# Reading the interface between a minibinder and an archaeal methyltransferase domain

The target was the methyltransferase small domain-containing protein from Infirmifilum uzonense, possibly a single domain of it, and the binder was a 74-residue minibinder.

Target sequence: MAPKTCFPPIHTISTEALLKVLGGLAGFKRVVVEIGCGPGSLLIAMALSSDTEYFIGTDISDECIKAARVNSILNRVYSKTDFIVCDSGSCIRDNSAELCYTNPPFLPYDLRDQLDLPFAGGRDLKTAIRMIRDCFRVSKRGGLVFYTLSDLSTGLRLKARGRIILEASGLGDRVYVFASRR

Starting design: MSLKEVSEEEFFELIEKYAKKKGFRARKILESPNLEPGSTAMITFRLGPGRFVDLIMKKSDGKVEYFIEEVEEE

Modelled complex:
């Protein structure tokens, strides 16, 4: 369920790429955080397939968080999940998660330039930077951070921390999953 | 069902109360110091079918205010 103010998984390839990487992790994590969880699809999929004790997702959109909560109840994972309306990860304590991940929303670079959207590129870049920064802050020292970038986020990709551990291609873009230790 | 202001101490006690089995972890994870100026954070717990409670932190002018609101939804 994706209400009109909640982005559908526009980068379905990036969500699938993250799930492939994260689904391979053994159930040894006690707390996992997703920053920018949308309607909760990825976090709930993780909760269904993992022995992890607690999942928490944040999103700026209260409509997304409401959908995520409803979806967690419907999928019978409400008892091990919580969803918080907040800006990026600003409501989450430093060094609190064993794993934090984010799939920041991006508009295609060409589309932003050609459609005269004066804040889309800059806002998406600033938003992506904040979400990734918060993942590192929220993750425990020695904990894991995963995030996605596309080749449409060229400037951020050139400065990205961590290693590319998976690359996936779709029509018109290429998605990279970055992994790092806090 | 109106917004009610509570103390910081009361707010985090209510987080633990309403989260039940999750409350230990939820209480330890949430905090207010990194809230952006003018921003709001909200966590919602289910009290029963169609009944929820919203717990809200709002940062303004360098201060954080804490609120609770019971909500009925159909």
């Amino acid at each position: 369920m994706a209400p009109k103010t909640c982005f559908p998984p526009i980068h379905t390839i990036s969500t699938e790429a993250l799930l492939k990487v994260l689904g391979g992790l053994a159930g040894f994590k006690r707390v996992v955080v997703e920053i920018g969880c949308g309607p909760g699809s990825l976090l709930i999929a993780m909760a269904l397939s993992s022995d992890t004790e607690y999942f928490i997702g944040t999103d700026i959109s209260d409509e997304c968080i409401k959908a995520a909560r409803v979806n967690s109840i419907l999928n019978r994972v409400y008892s091990k999940t919580d969803f918080i309306v907040c800006d990026s990860g600003s409501c989450i304590r430093d060094n609190s998660a064993e794993l934090c991940y984010t799939n920041p929303p991006f508009l295609p670079y060409d589309l932003r330039d050609q459609l005269d959207l004066p804040f889309a590129g800059g806002r998406d870049l600033k938003t992506a930077i904040r979400m990734i920064r918060d993942c590192f802050r929220v993750s425990k020292r020695g904990g894991l951070v995963f995030y996605t970038l596309s080749d449409l986020s060229t400037g951020l990709r050139l400065k990205a921390r961590g290693r590319i551990i998976l690359e996936a291609s779709g029509l018109g873009d290429r998605v990279y999953v970055f992994a790092s230790r806090r | 069902m109106s917004l009610k202001e509570v103390s910081e101490e009361e707010f985090f006690e209510l987080i633990e109360k309403y989260a039940k089995k999750k409350g230990f972890r939820a209480r330890k994870i949430l905090e207010s110091p990194n809230l952006e100026p003018g921003s709001t954070a909200m966590i919602t717990f289910r009290l029963g079918p169609g009944r929820f409670v919203d717990l809200i932190m709002k940062k303004s002018d360098g201060k954080v205010e804490y609120f609770i609101e019971e909500v009925e939804e159909e």

All structures and binding effects described here were computed rather than measured.

The starting design lay along a target strand, with the backbone of binder Met42 hydrogen-bonded to that of target Val85. The binder's second helix and neighbouring loops covered a patch including target Tyr54, Asp82, Ile84 and Arg93, while its first two strands reached target Arg69 and Tyr78. Each variant was made from the best design so far and compared with it. Edits always refer to the binder.

## 1. F52K

Phe52, in the binder's second strand, rested against target Arg69. The F52K variant's predicted affinity for the target decreased sharply. Lys52 held no steady contact, and binder Leu35 lost target Cys91, although binder Ala41 gained target Cys86. An aromatic ring can lie favorably against arginine, whereas lysine probably offered a poorer surface and a repelling charge.

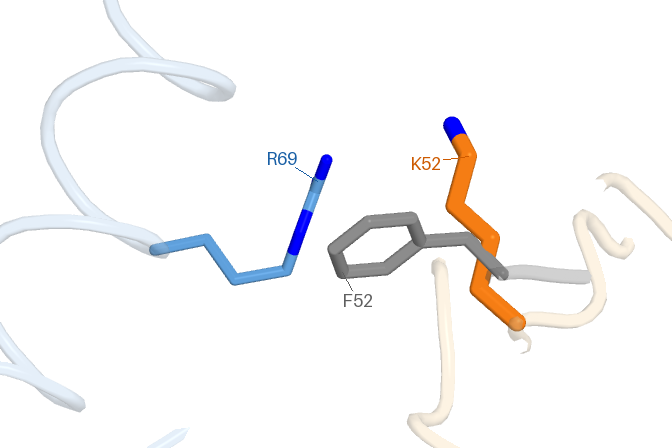
F52K beside target Arg69, with the old side chain gray, the new one orange and target residues blue, as in all close-ups. The close-ups each come from a single predicted structure, whose polar contacts are dashed; the text goes by what most predictions agree on, which may be fewer bonds.

## 2. T44I

Thr44, in the binder's first strand, also touched target Arg69. When introduced into this binder, T44I was predicted to impair binding severely. The complex could not be modelled with confidence. Both residues are beta-branched, so the extra bulk or the missing hydroxyl may have been responsible.

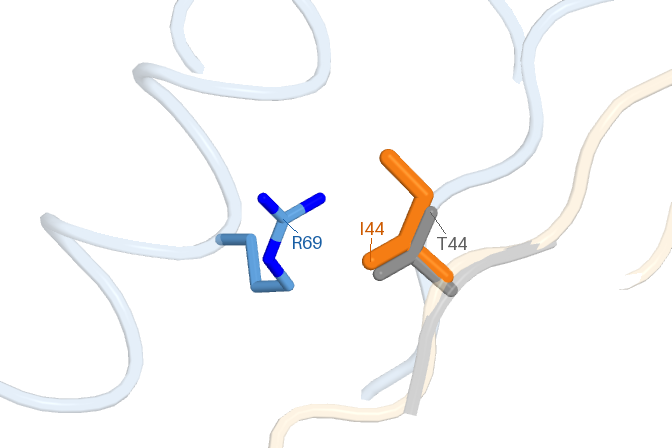
T44I, laid onto the earlier design's pose, with target Arg69.

## 3. L35I

Binder loop residue Leu35 leaned on target Ser90 and Cys91. With L35I engineered in, the target was expected to find the binder a much looser partner. Ile35 only grazed target Ser90, and binder Asn34 lost target Arg137. Moving the branch nearer the backbone probably spoiled the loop's fit.

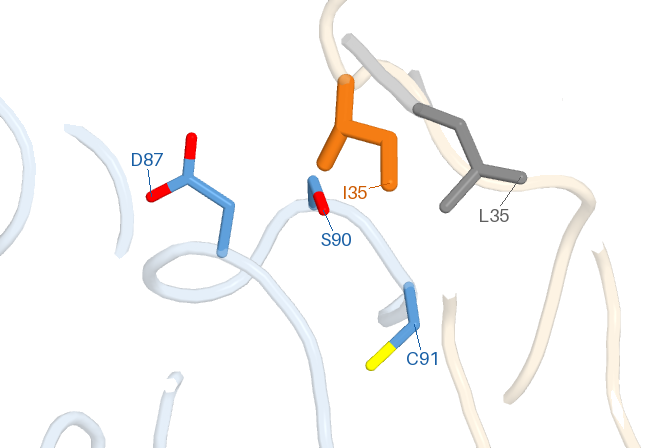
L35I with target Asp87, Ser90 and Cys91.

## 4. M42L

Met42, in the binder's first strand, met target Val85 through both packing and a backbone hydrogen bond. The M42L variant's computed affinity fell steeply. Leu42 kept both interactions, but the binder shifted on the target. Perhaps branched leucine could not settle where flexible methionine had.

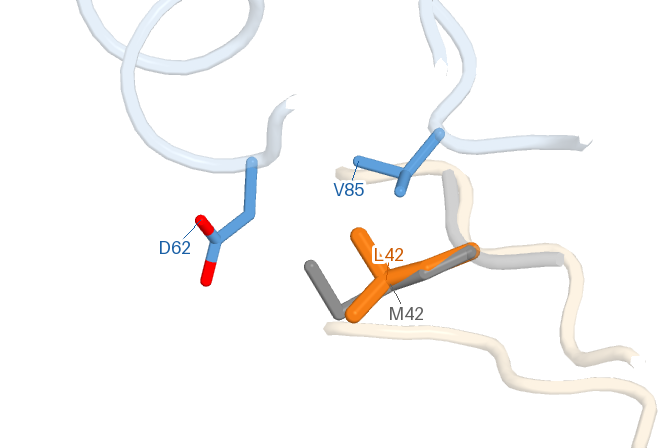
M42L with target Asp62 and Val85.

## 5. I29E

Ile29, in the binder's second helix, nestled among target Val31, Tyr54, Ile56 and Ile92 and shared a backbone hydrogen bond with target Arg93. Introducing I29E greatly impaired predicted binding. No reliable placement emerged, plausibly because burying a carboxylate among nonpolar side chains costs it water without offering a partner.

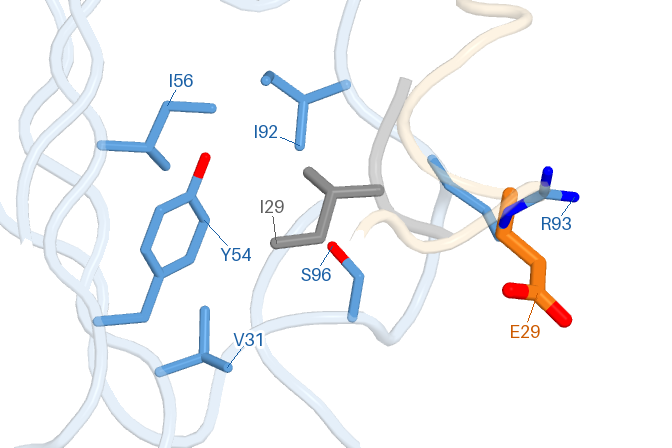
I29E, laid onto the earlier design's pose, with target Val31, Tyr54, Ile56, Ile92, Arg93 and Ser96.

## 6. A26P

Ala26, in the same binder helix, brushed target Tyr54 and Asp82. A26P was expected to make the binder a far looser partner. Its position on the target became uncertain. Proline lacks the amide hydrogen that helices use for bonding, so it may have distorted this contact helix.

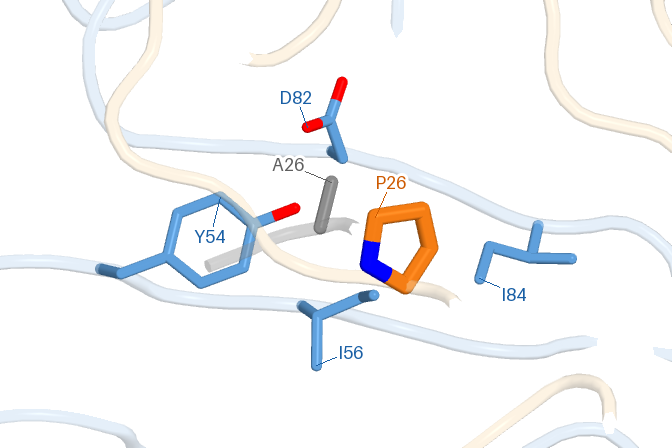
A26P, laid onto the earlier design's pose, with target Tyr54, Ile56, Asp82 and Ile84.

## 7. K22I

Binder loop residue Lys22 lay against target Tyr54, Ser79, Lys80 and Asp82. It also formed a salt bridge with Asp82 and hydrogen bonds to the backbone of target Tyr78 and Thr81. The K22I variant's predicted affinity dropped greatly. The model found no dependable arrangement, probably because isoleucine has neither the reach nor the charged amine for that network.

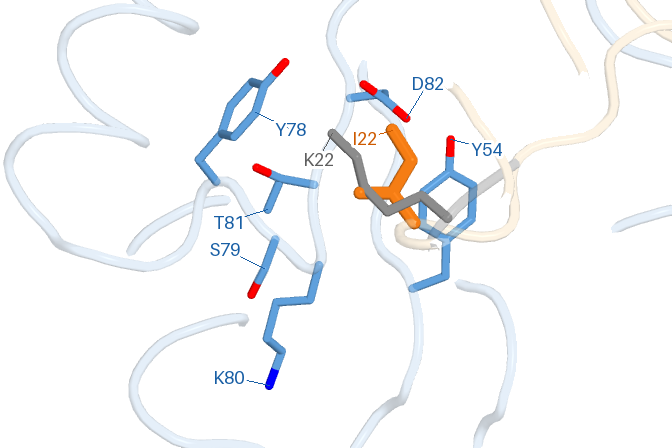
K22I, laid onto the earlier design's pose, with target Tyr54 and Tyr78 through Asp82.

## 8. F52Q

This edit put neutral glutamine in place of binder Phe52, the ring against target Arg69. When introduced, F52Q strongly impaired modelled binding. The docking was left in doubt. Charge repulsion alone therefore could not explain this position, and loss of the ring was the likelier cause for both glutamine and lysine.

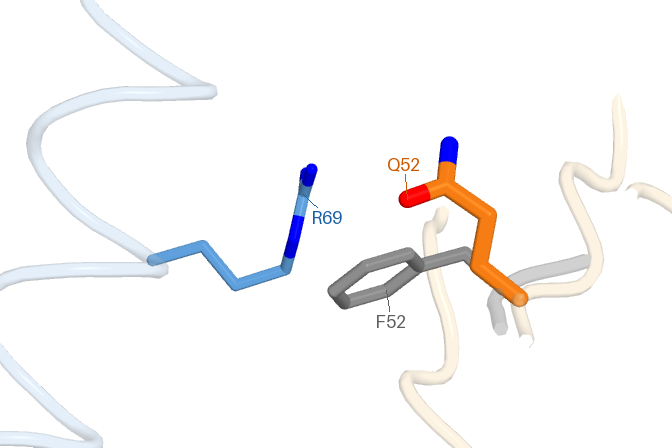
F52Q, laid onto the earlier design's pose, with target Arg69.

## 9. F24L

Phe24, in the binder's second helix, had no lasting contact with the target. With F24L engineered in, the target was expected to find the binder a tighter partner. Leu24 made no lasting contact either, so the contacts did not explain the gain, though leucine might have helped the helix settle within the binder. All earlier edits had been discarded, and this variant became the best design so far.

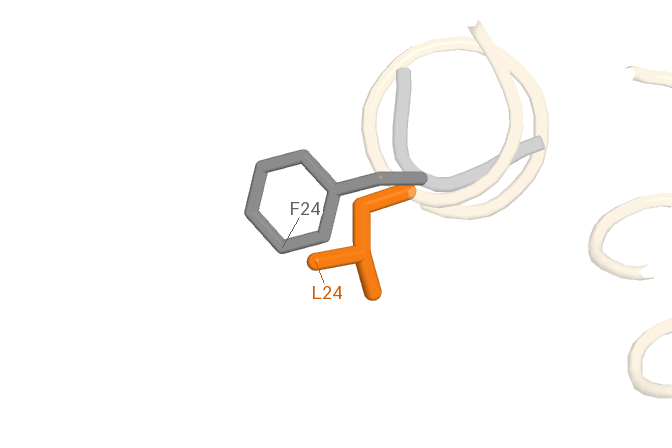
F24L, with no target residue close enough to be drawn.

## 10. R27P

Arg27, also in the binder's second helix, did not steadily engage the target. The R27P variant's computed affinity decreased greatly. No trustworthy complex was obtained. As at position 26, proline probably disturbed the helix that presents other interface residues.

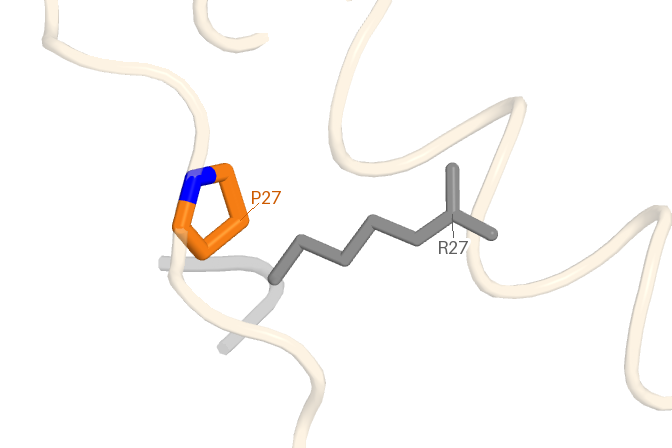
R27P, laid onto the earlier design's pose, with no target residue close enough to be drawn.

## 11. R46E

Arg46, in the binder's first strand, lay against target Tyr78 and bonded to it through a backbone hydrogen bond. Introducing R46E was predicted to impair binding heavily. Glu46 kept both interactions. Binder Glu31 gained a salt bridge with target Arg93, and binder Arg25 was no longer near the like charge of target Arg30. These seemingly favorable changes left the loss unexplained.

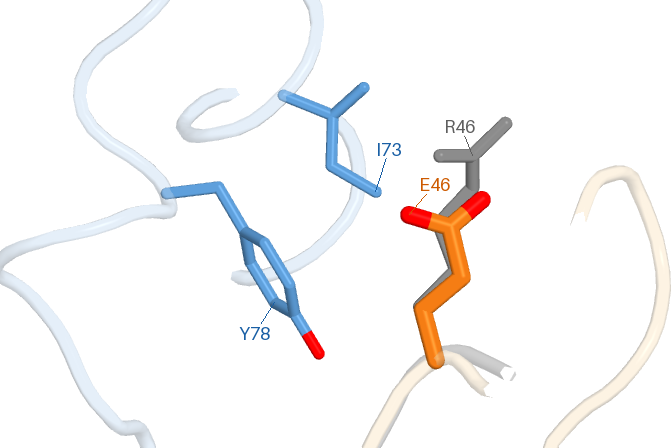
R46E with target Ile73 and Tyr78.

## 12. K22T

Here threonine replaced binder Lys22, which bonded to target Asp82 and the backbone of target Tyr78 and Thr81. With K22T, the target was expected to find the binder a much looser partner. Thr22 merely skimmed target Glu53 and Tyr54. Together with K22I, this suggested that a short, uncharged side chain cannot serve here, even a polar one.

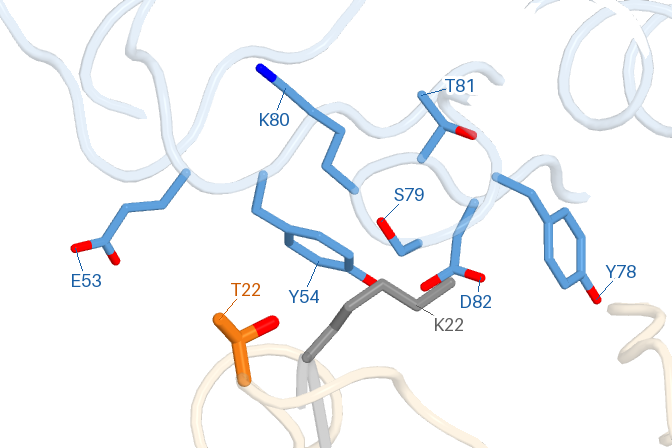
K22T with target Glu53, Tyr54 and Tyr78 through Asp82.

## 13. E73I

In the best design so far, Glu73 in the binder's tail formed a salt bridge with target Lys66. The E73I variant's predicted affinity declined sharply. The binder could not be placed reliably. Losing the charge pair may have contributed, although that bridge had not been evident in the starting design.

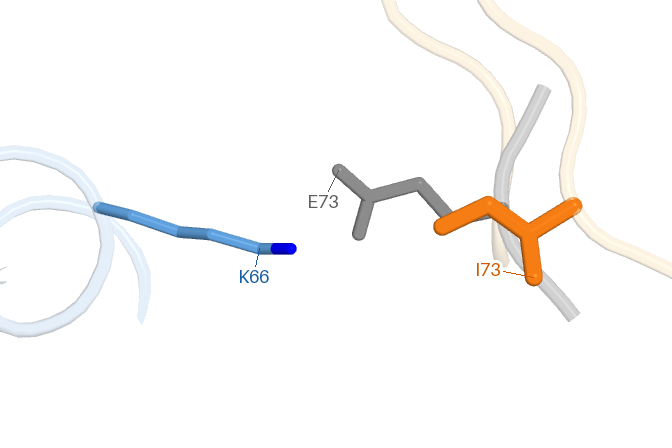
E73I, laid onto the earlier design's pose, with target Lys66.

## 14. E31D

Binder loop residue Glu31 had touched target Cys91 and Arg93 at the start, but held no steady contact in the best design so far. When introduced, E31D improved predicted binding. Asp31 formed a backbone hydrogen bond with target Cys91 and rested against target Arg93, while binder Ile29 lost target Val31. The shorter side chain may have steadied the loop while keeping its charge. E31D was carried forward alongside F24L.

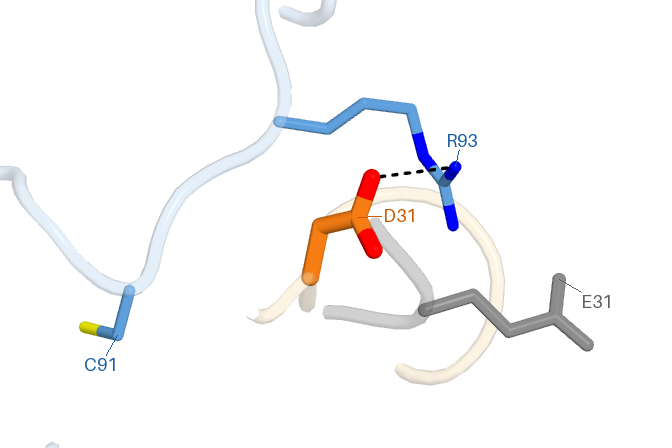
E31D with target Cys91 and Arg93.

## 15. T44I

T44I was now tried on the F24L/E31D design, where binder Thr44 still touched target Arg69. The target was expected to find this variant a far looser partner. Ile44 made only glancing contact with target Lys66, Arg69 and Phe83. As before, the larger nonpolar side chain seemed ill suited to this charged surface, and the edit was dropped.

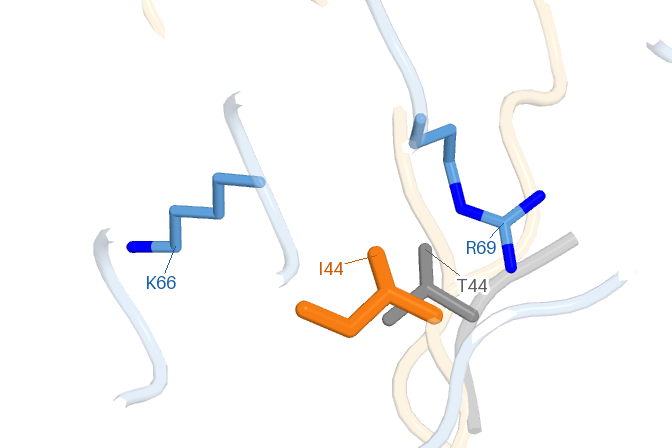
T44I with target Lys66 and Arg69.

## What the target wants

The best design overall was F24L/E31D, with a confidently modelled interface and predicted binding far better than at the start.

Final design: MSLKEVSEEEFFELIEKYAKKKGLRARKILDSPNLEPGSTAMITFRLGPGRFVDLIMKKSDGKVEYFIEEVEEE

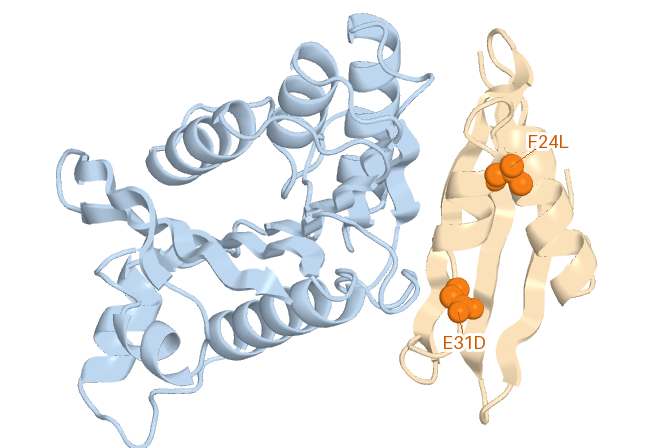
The final complex, with the target pale blue, the binder pale orange and the side chains that differ from the start shown as orange spheres.

The predictions favored two anchors on the binder: a long, positive lysine at 22 for target Asp82 and the nearby backbone, and a hydrophobic isoleucine at 29 for target Ile56 and Ile92. Around target Arg69, they favored an aromatic ring at binder position 52 and a small polar threonine at 44.

Backbone hydrogen bonds tied binder positions 29, 31 and 42 to target Arg93, Cys91 and Val85, and side-chain details mattered along this edge. In the binder, aspartate was preferred to glutamate at 31, leucine to isoleucine at 35, and methionine to leucine at 42. Leucine at 24 helped without touching the target, and keeping Arg46 and Glu73 was favored for less certain reasons.

The changes to avoid, by these predictions, were proline in the binder's contact helix, a charge at 29, short uncharged residues at 22, isoleucine at 44 and loss of the ring at 52.